# Step by Step with a Nanobody and a Cupin Domain

The target is a cupin domain from Acidobacteriota, a compact protein built largely of β-strands. The binder is a nanobody, a single antibody domain that reaches its target mainly through three loops, CDR1 to CDR3, held up by a framework. Residues are numbered sequentially along each chain.

Target sequence: MKHIKLIKDPIHDRNADDAKDKTVEQLYDGTFRRLVEVRLRNNAVLARHHADVPITVYCISGKGVFAAGSELDEFQELRPGTLLTLEAGIEHEVVADPEVHILVTKFKAN
Starting binder sequence: QVKLEESGGGSVQTGGSLRLTCAASGRTISNYLVGWFRQAPGKEREFVSGITPSGSPFGYADSVKGRFTISRDNAKNTVDLQMNSLKPEDTAIYYCAARPFGSTSRGNPPEWYWGQGTQVTVSS

Structure prediction before any mutation:
């Protein structure tokens, strides 16, 4: 009977494993969307891949590069407040410089 | 103004190695994104790889991944491309390019500053 699903302060969760250079955490998985939090440290890379669904990426903190396209020749700086969108099937990677923290929303088709 | 000069090009046999160097002058490029591009005869210029100010490589083209390594030395104001296991398909003019990173909050992205290019020829 609740319409709102609260994900309590996922950005403030400082208990993430600081020893790992890459942390990928699912925050929410619903019928039409999935929320994923990614933390990259020490110049780590979220390696080239594609999602089968459209995505948005929001940079919570840090700095990095979002590279996209079949030749990875489109680049966007990731800074706090950067918001971008990417169509399904487009190859991309994320590179920290030296740390970046992003929220990814994946938009499911039913 | 940033000036970029590529060096290290030349001719090599298949399977050989070359190391390209991009030397910057006029300004330090320690806060710049730096990339290597290449253009084979009759083809469009393609991105090979880039590197962030803190030394994170990005955007390796599939055709070079695992064989090429980009690196930077901010003290020398240089960026290198180590090319191993070279193939005839790697034959191209290789260009270094740089643009500012992290200093712009809004507006048009900065334009790339380009070097003159260096020829790499890989014979079978």
């Amino acid at each position: 009977m609740k319409h709102i699903k609260l994900i309590k302060d996922p950005i403030h969760d400082r208990n993430a494993d600081d020893a790992k250079d890459k942390t990928v955490e699912q925050l929410y998985d619903g019928t039409f969307r999935r929320l994923v939090e990614v933390r990259l440290r020490n110049n780590a890379v979220l390696a080239r891949h594609h999602a089968d669904v459209p995505i948005t990426v929001y940079c919570i903190s840090g700095k990095g590069v979002f590279a996209a396209g079949s030749e990875l020749d489109e680049f966007q700086e990731l800074r706090p407040g950067t918001l971008l969108t990417l169509e399904a099937g487009i190859e991309h990677e994320v590179v920290a410089d030296p740390e970046v923290h992003i929220l990814v929303t994946k938009f499911k088709a039913n | 103004q940033v000036k970029l000069e590529e060096s290290g090009g030349g001719s090599v046999q298949t399977g050989g190695s070359l190391r390209l160097t991009c030397a910057a002058s006029g300004r330090t490029i320690s806060n710049y994104l730096v990339g290597w591009f290449r253009q084979a005869p009759g083809k469009e210029r393609e991105f090979v790889s880039g590197i962030t100010p803190s030394g994170s490589p990005f955007g390796y083209a599939d055709s070079v991944k695992g064989r090429f390594t980009i690196s930077r030395d901010n003290a020398k104001n240089t960026v290198d491309l180590q090319m191993n296991s070279l193939k005839p398909e790697d034959t191209a003019i290789y260009y270094c390019a740089a643009r500012p990173f992290g200093s712009t909050s809004r507006g048009n992205p900065p334009e790339w500053y380009w070097g003159q290019g260096t020829q790499v020829t890989v014979s079978s």

Structures and binding outcomes here are all computed, the outcomes from predicted interface scores; nothing has been measured.

In the starting model, the binder's CDR2 lies along the target's N43, V95, A96 and D97. T52 and S54 hydrogen-bond to D97, S56 reaches N43 and the backbone of A96, and F58 packs among V65, F75 and V95. G59 uses its own backbone to hydrogen-bond to E93. From CDR3, F101 packs against K63, V65, E77 and D97, G102 makes backbone hydrogen bonds to E77 and R79, and W112 covers F75. In the framework, F47 rests on D73 and F75, while D62 forms a salt bridge with R48.

Each step makes one or more mutations in the current best design, called the reference. Mutations carry forward only when the new design is predicted to bind better. Before reading each outcome, try to guess it from the chemistry.

Step 1. The mutation is T52Y, in CDR2. Here's the takeaway for T52Y: predicted binding deteriorates, by a large margin. T52 is a small residue whose side chain hydrogen-bonds to the target's D97 and packs against it. The model finds no reliable placement for Y52, so its new contacts can't be read. A likely reason is size: tyrosine is far bulkier than threonine in a spot already filled. The reference stays as it was.

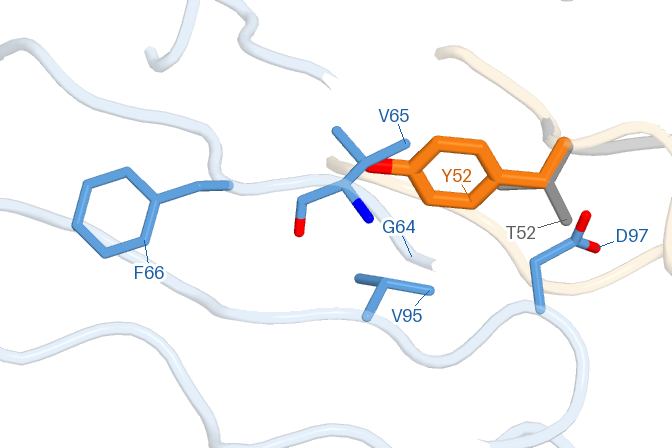
T52Y, laid onto the earlier design's pose, with the old side chain gray, the new one orange and target residues G64, V65, F66, V95 and D97 blue. Dashes in these pictures mark polar contacts in a single prediction; some don't hold up in repeat predictions, and the text doesn't count them.

Step 2. Three mutations arrive together: T52R and P53F in CDR2, and T104I in CDR3. What the trio does, basically, is reduce predicted binding, again by a lot. T52 holds D97, P53 sits at the edge of that same residue, and T104 only grazes R79. The new pose is too uncertain to interpret. Arginine could in principle attract the acidic D97, but it is also much larger than threonine, which may matter more. The three effects can't be separated, and the reference is unchanged.

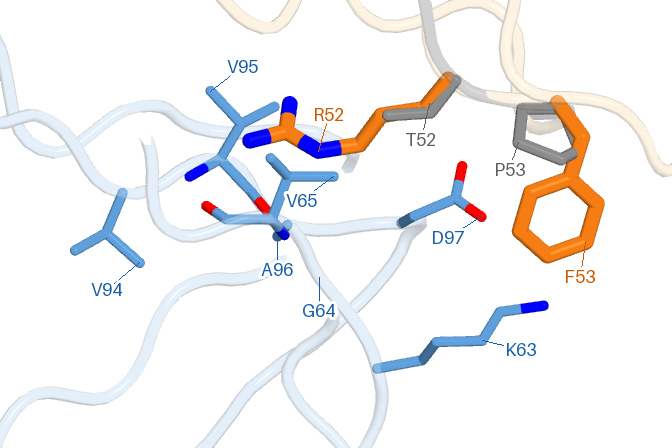
T52R and P53F, laid onto the earlier design's pose, with target residues K63, G64, V65, V94, V95, A96 and D97.

Step 3. The mutation is F101R, in CDR3. With F101R, the binder likely ranks far below the reference. F101 is a broad aromatic side chain packed against the target's K63, V65, E77 and D97. No dependable pose emerges for R101. Presumably a charged, flexible chain is a poor replacement for the greasy ring, even with two acids nearby. F101 remains in the reference.

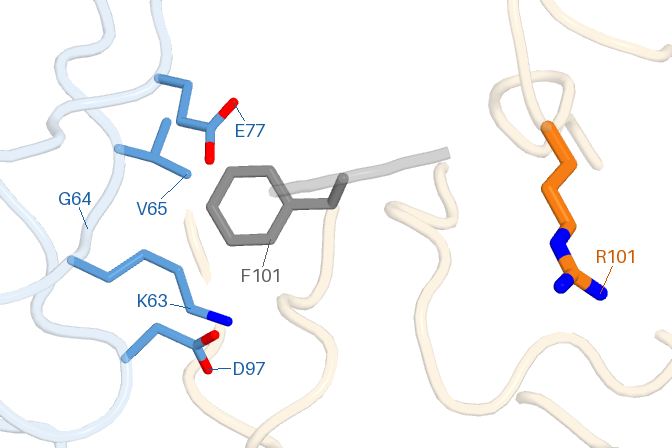
F101R, laid onto the earlier design's pose, with target residues K63, G64, V65, E77 and D97.

Step 4. Three CDR2 mutations are combined: T52Y, S56K and F58L. Together they are predicted to render the binder much less sticky toward the target. They replace T52's contact with D97, S56's hydrogen bonds to N43 and the backbone of A96, and F58's packing on V65, F75 and V95. The modelled pose is unsure, so what replaces these contacts is unknown. Two larger side chains and one smaller one may upset a close fit, though no single mutation can be blamed. The reference is kept.

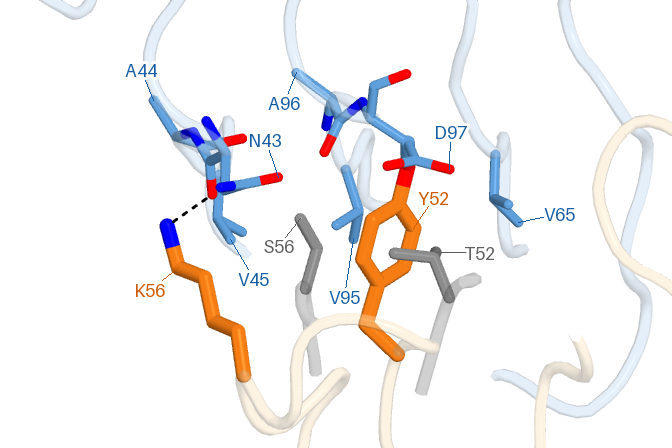
T52Y and S56K, with target residues N43, A44, V45, V65, V95, A96 and D97.

Step 5. This step joins G59H in CDR2 with R99W and G102H in CDR3. For this binder, the combination is predicted to hinder binding, a plain loss. G59 and G102 both meet the target through their backbones, G59 at E93 and G102 at E77 and R79, while R99 lies just within reach of F75. The new arrangement isn't confidently modelled. Adding side chains to two glycines may crowd those backbone contacts, but the share of each mutation is unknown. The reference does not change.

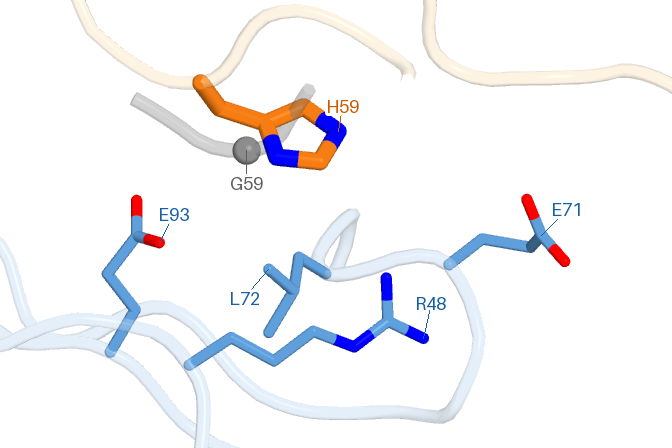
G59H, with target residues R48, E71, L72 and E93.

Step 6. The mutation is S56Y, in CDR2. Here's the takeaway for S56Y: predicted binding gets worse, plainly though not drastically. S56 is a small residue whose side chain hydrogen-bonds to N43 and to the backbone of A96. Y56 has no trustworthy pose. Tyrosine also carries a hydroxyl, so the likelier trouble is its bulk. S56 stays in the reference.

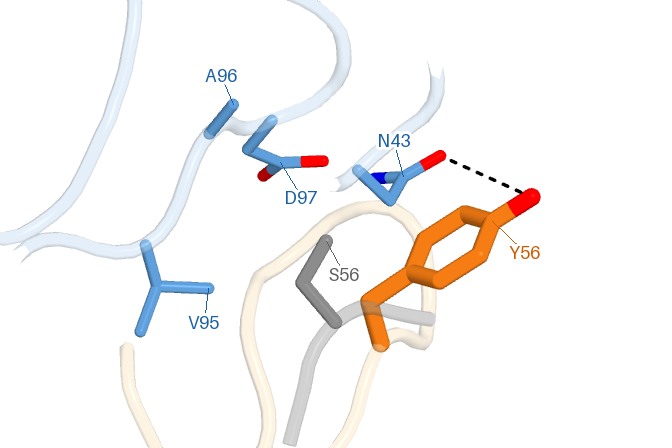
S56Y, with target residues N43, V95, A96 and D97.

Step 7. Three CDR2 mutations come together: S54D, P57S and G59R. What they do, basically, is cut predicted binding sharply. S54 hydrogen-bonds to N43 and D97 through its side chain, and to D97 through its backbone as well. P57 lies at the margin of V45 and V95, and G59 bonds to E93. The resulting pose can't be trusted. One plausible contributor is D54, which would bring a negative charge up to the negative D97, but the step doesn't isolate it. The reference holds.

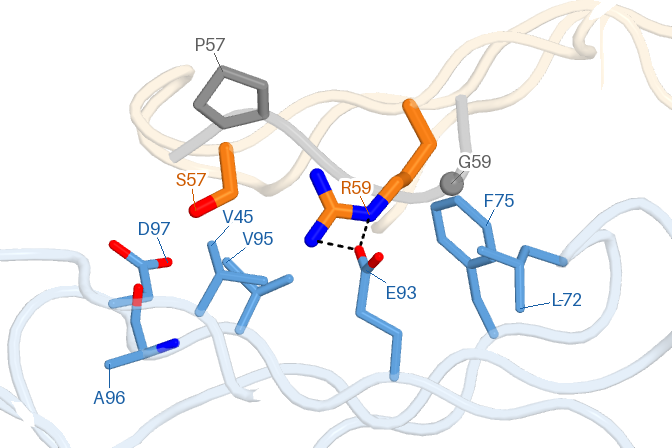
G59R and P57S, with target residues V45, L72, F75, E93, V95, A96 and D97.

Step 8. The mutations are S54G in CDR2, with F101H and T104V in CDR3. With this set, the binder likely ranks below the reference, by a plain margin. S54G removes the hydroxyl that reaches N43 and D97, F101H trades a greasy ring for a smaller, more polar one, and T104V alters a residue at the edge of R79. The model doesn't commit to a pose. Lost polar contact and weaker packing could both contribute, in unknown proportions. The reference remains.

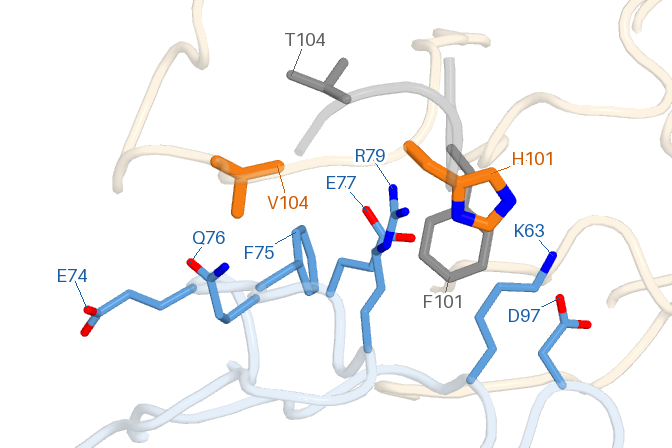
F101H and T104V, laid onto the earlier design's pose, with target residues K63, E74, F75, Q76, E77, R79 and D97.

Step 9. The mutation is S105G, in CDR3. S105G is predicted to render the binder stickier toward the target, a plain gain. S105 has no lasting contact with the target, and G105 comes only to the fringe of R79. Elsewhere, the binder's D62 gains a backbone hydrogen bond to E71. Glycine may let the loop settle more easily, but these small changes don't firmly explain the gain. S105G joins the reference.

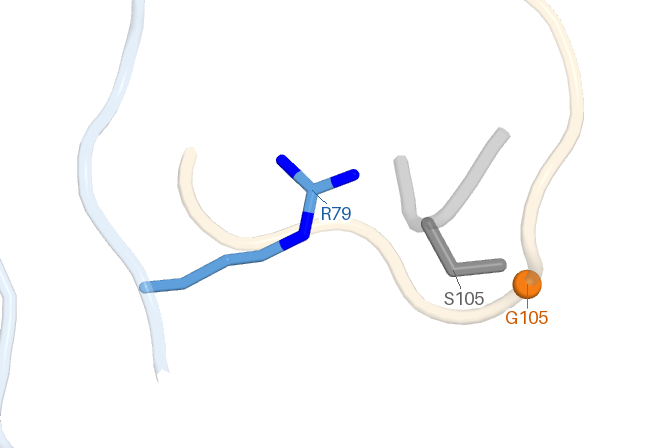
S105G, with target residue R79.

Step 10. The mutation is P57A, in CDR2. For this binder, P57A is predicted to help binding, another plain gain. Both the old proline and the new alanine lie at the margin of the target's V95, with no substantial contact. Alanine constrains the backbone less than proline, which may ease the loop's fit, but the contacts themselves don't account for the result. P57A is carried forward alongside S105G.

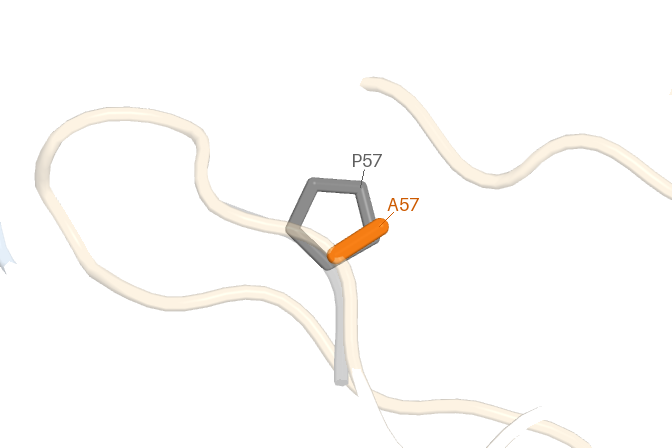
P57A, with no target residue close enough to be drawn.

Step 11. The mutation is W112L, in CDR3. Here's the takeaway for W112L: predicted binding deteriorates, plainly. W112 packs on the target's F75, whereas L112 has no lasting contact. The binder's L33 also loses its packing on F75, and the backbone hydrogen bond of S103 shifts from R79 to E77. The likely reason is that leucine is too small to cover F75 from this position. W112 stays in the reference.

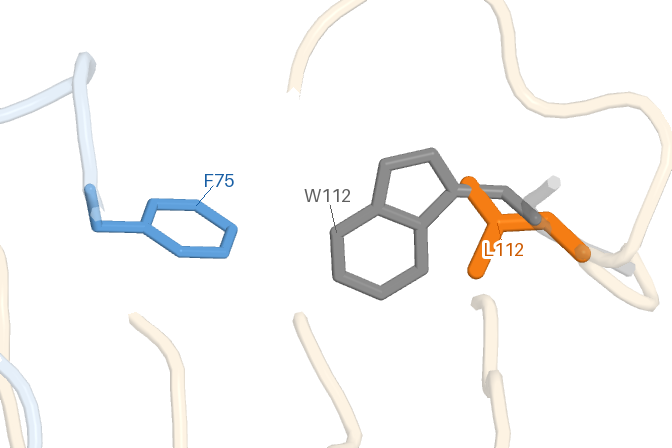
W112L, with target residue F75.

Step 12. The mutation is A57G, in CDR2, at the position changed two steps earlier. What A57G does, basically, is reduce predicted binding by a large amount. G57 still skirts V95, and now V45 too, so little changes at the site itself. The losses are nearby: S56 no longer packs on V95, nor F101 on D97. Glycine's extra flexibility may loosen the loop. A57 is retained.

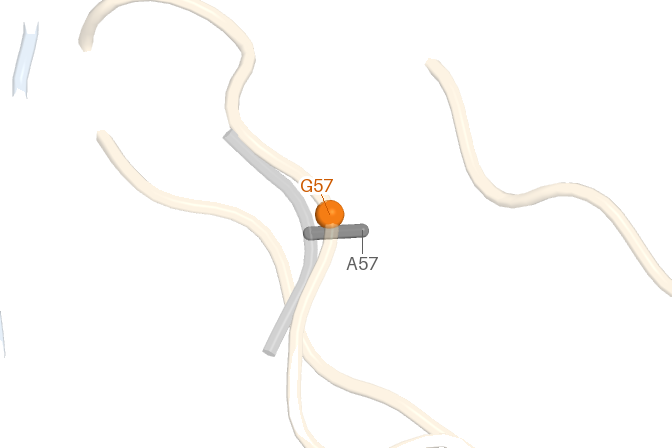
A57G, with no target residue close enough to be drawn.

Step 13. The mutation is F58L, in CDR2. With F58L, the binder likely ranks far below the reference. L58 still packs on V65, F75 and V95, just as F58 does, but S56 loses V95, F101 loses D97, and S103 loses its backbone hydrogen bond to R79. Leucine is greasy but smaller and has no ring, so it probably fills this pocket less well. F58 stays.

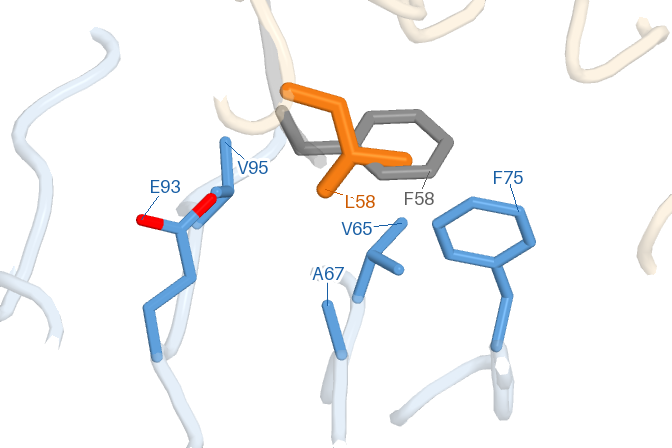
F58L, with target residues V65, A67, F75, E93 and V95.

Step 14. The mutation is G59E, in CDR2. G59E is predicted to render the binder far less sticky toward the target. G59 has no side chain and hydrogen-bonds to E93 through its backbone. E59 can't be placed with confidence. Glutamate adds both bulk and a negative charge close to another glutamate, an unfavorable pairing on either count. G59 is kept.

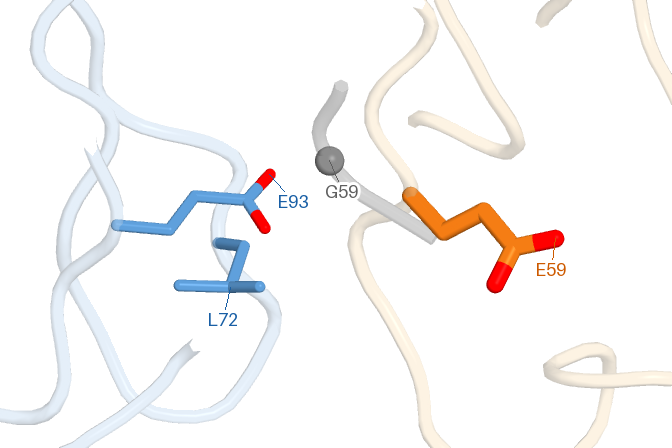
G59E, laid onto the earlier design's pose, with target residues L72 and E93.

Step 15. Three mutations are made at once: S56G in CDR2, with P109K and W112L in CDR3. For this binder, the combination is predicted to help binding, and by a large margin. G56 gives up the serine's hydrogen bonds and only skims N43, V95 and A96. K109, replacing a proline without lasting contact, packs on D73 and E74 and forms a salt bridge with E74. L112 now packs on L72 and D73, while L33 and F37 also reach L72. Some contacts go, including F58's with V65. The opposite charges of K109 and E74 probably contribute, but the credit can't be divided, and W112L alone lost ground in step 11. All three join the reference.

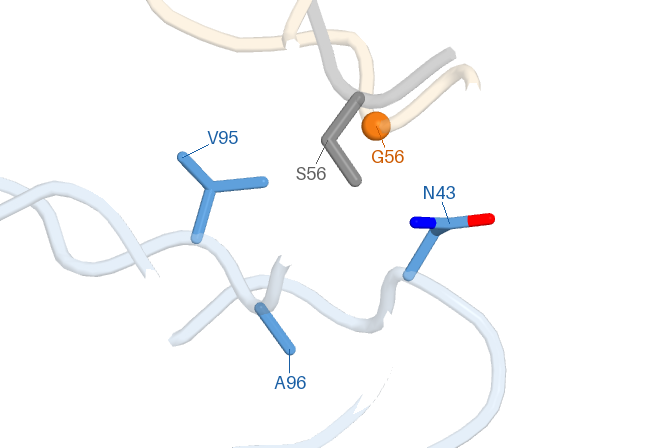
S56G, with target residues N43, V95 and A96.

Step 16. The mutation is S30D, in CDR1. Here's the takeaway for S30D: predicted binding holds steady. Neither S30 nor D30 keeps any contact with the target, so a new charge there has little to act on directly. S30D is not carried forward.

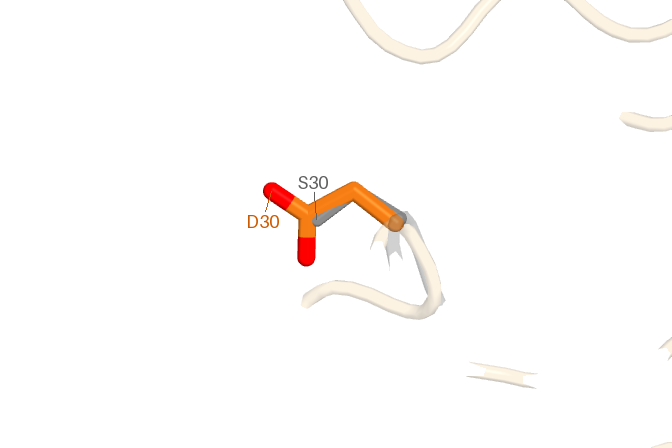
S30D, with no target residue close enough to be drawn.

Step 17. The mutation is G102L, in CDR3. What G102L does, basically, is reduce predicted binding, a plain loss. G102 makes a backbone hydrogen bond to E77; L102 packs on E77 instead. R99 gains a salt bridge with E77, but K109 loses both its packing and its salt bridge with E74. Greasy leucine is a poor match for a charged glutamate, and the added bulk may disturb the loop. G102 stays.

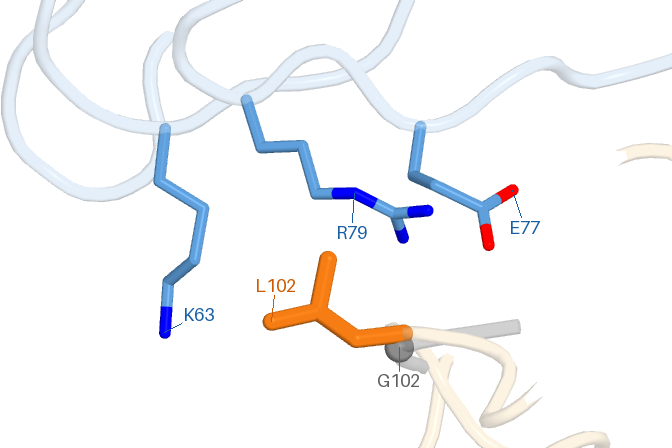
G102L, with target residues K63, E77 and R79.

Step 18. The mutation is S54Q, in CDR2. With S54Q, the binder likely ranks far below the reference. S54 hydrogen-bonds to N43 and D97 through its side chain and to D97 through its backbone. Q54 keeps only backbone hydrogen bonds to those two residues, though it still packs on D97 and P98, and K109 no longer packs on E74. Glutamine is polar too, so its greater length is the likelier problem. The reference stands.

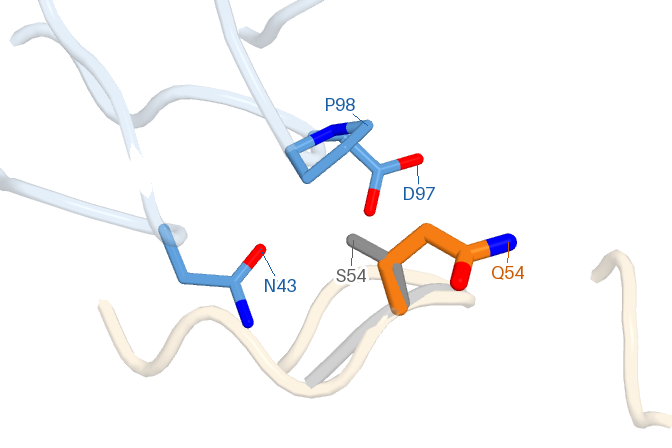
S54Q, with target residues N43, D97 and P98.

The best design overall is therefore the one from step 15, which carries S56G, A57 in place of P57, S105G, P109K and W112L. It is predicted to bind far better than the starting design, and its pose is modelled with confidence.

Final binder sequence: QVKLEESGGGSVQTGGSLRLTCAASGRTISNYLVGWFRQAPGKEREFVSGITPSGGAFGYADSVKGRFTISRDNAKNTVDLQMNSLKPEDTAIYYCAARPFGSTGRGNKPELYWGQGTQVTVSS

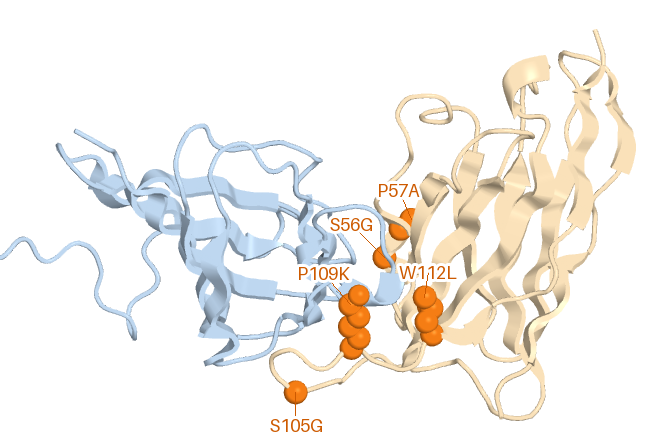
The whole final complex, with the target pale blue, the binder pale orange and the side chains that differ from the start shown as orange spheres.

What does this target want from a binder? Near N43 and D97, the predictions favor small hydroxyl residues: T52 and S54. Every replacement at these two positions loses, although only T52Y and S54Q were tested alone. Between F75 and V95 they favor the full aromatic ring of F58, since even leucine costs a lot. F101 plays a similar part beside K63, V65 and E77, where arginine alone fails badly and histidine fails in company.

Glycine suits positions 59 and 102, where the backbone does the bonding. Single mutations to glutamate at 59 and leucine at 102 both lose, and the other side chains tried there lose in combinations. At position 56, avoid bulk: tyrosine loses alone and lysine loses in a group, while glycine appears in the best design. At position 57, alanine is favored over both proline and glycine, for reasons the contacts don't show. Glycine at 105 is favored too, with an equally unclear cause.

Around L72, D73 and E74, the predictions favor a positive side chain at 109 to meet the acids, with leucine at 112 against L72. That advice comes from a combined step, and W112L alone was unfavorable, so treat the two as partners rather than independent improvements. R99, P53 and T104 were changed only within losing groups, so their own preferences remain open.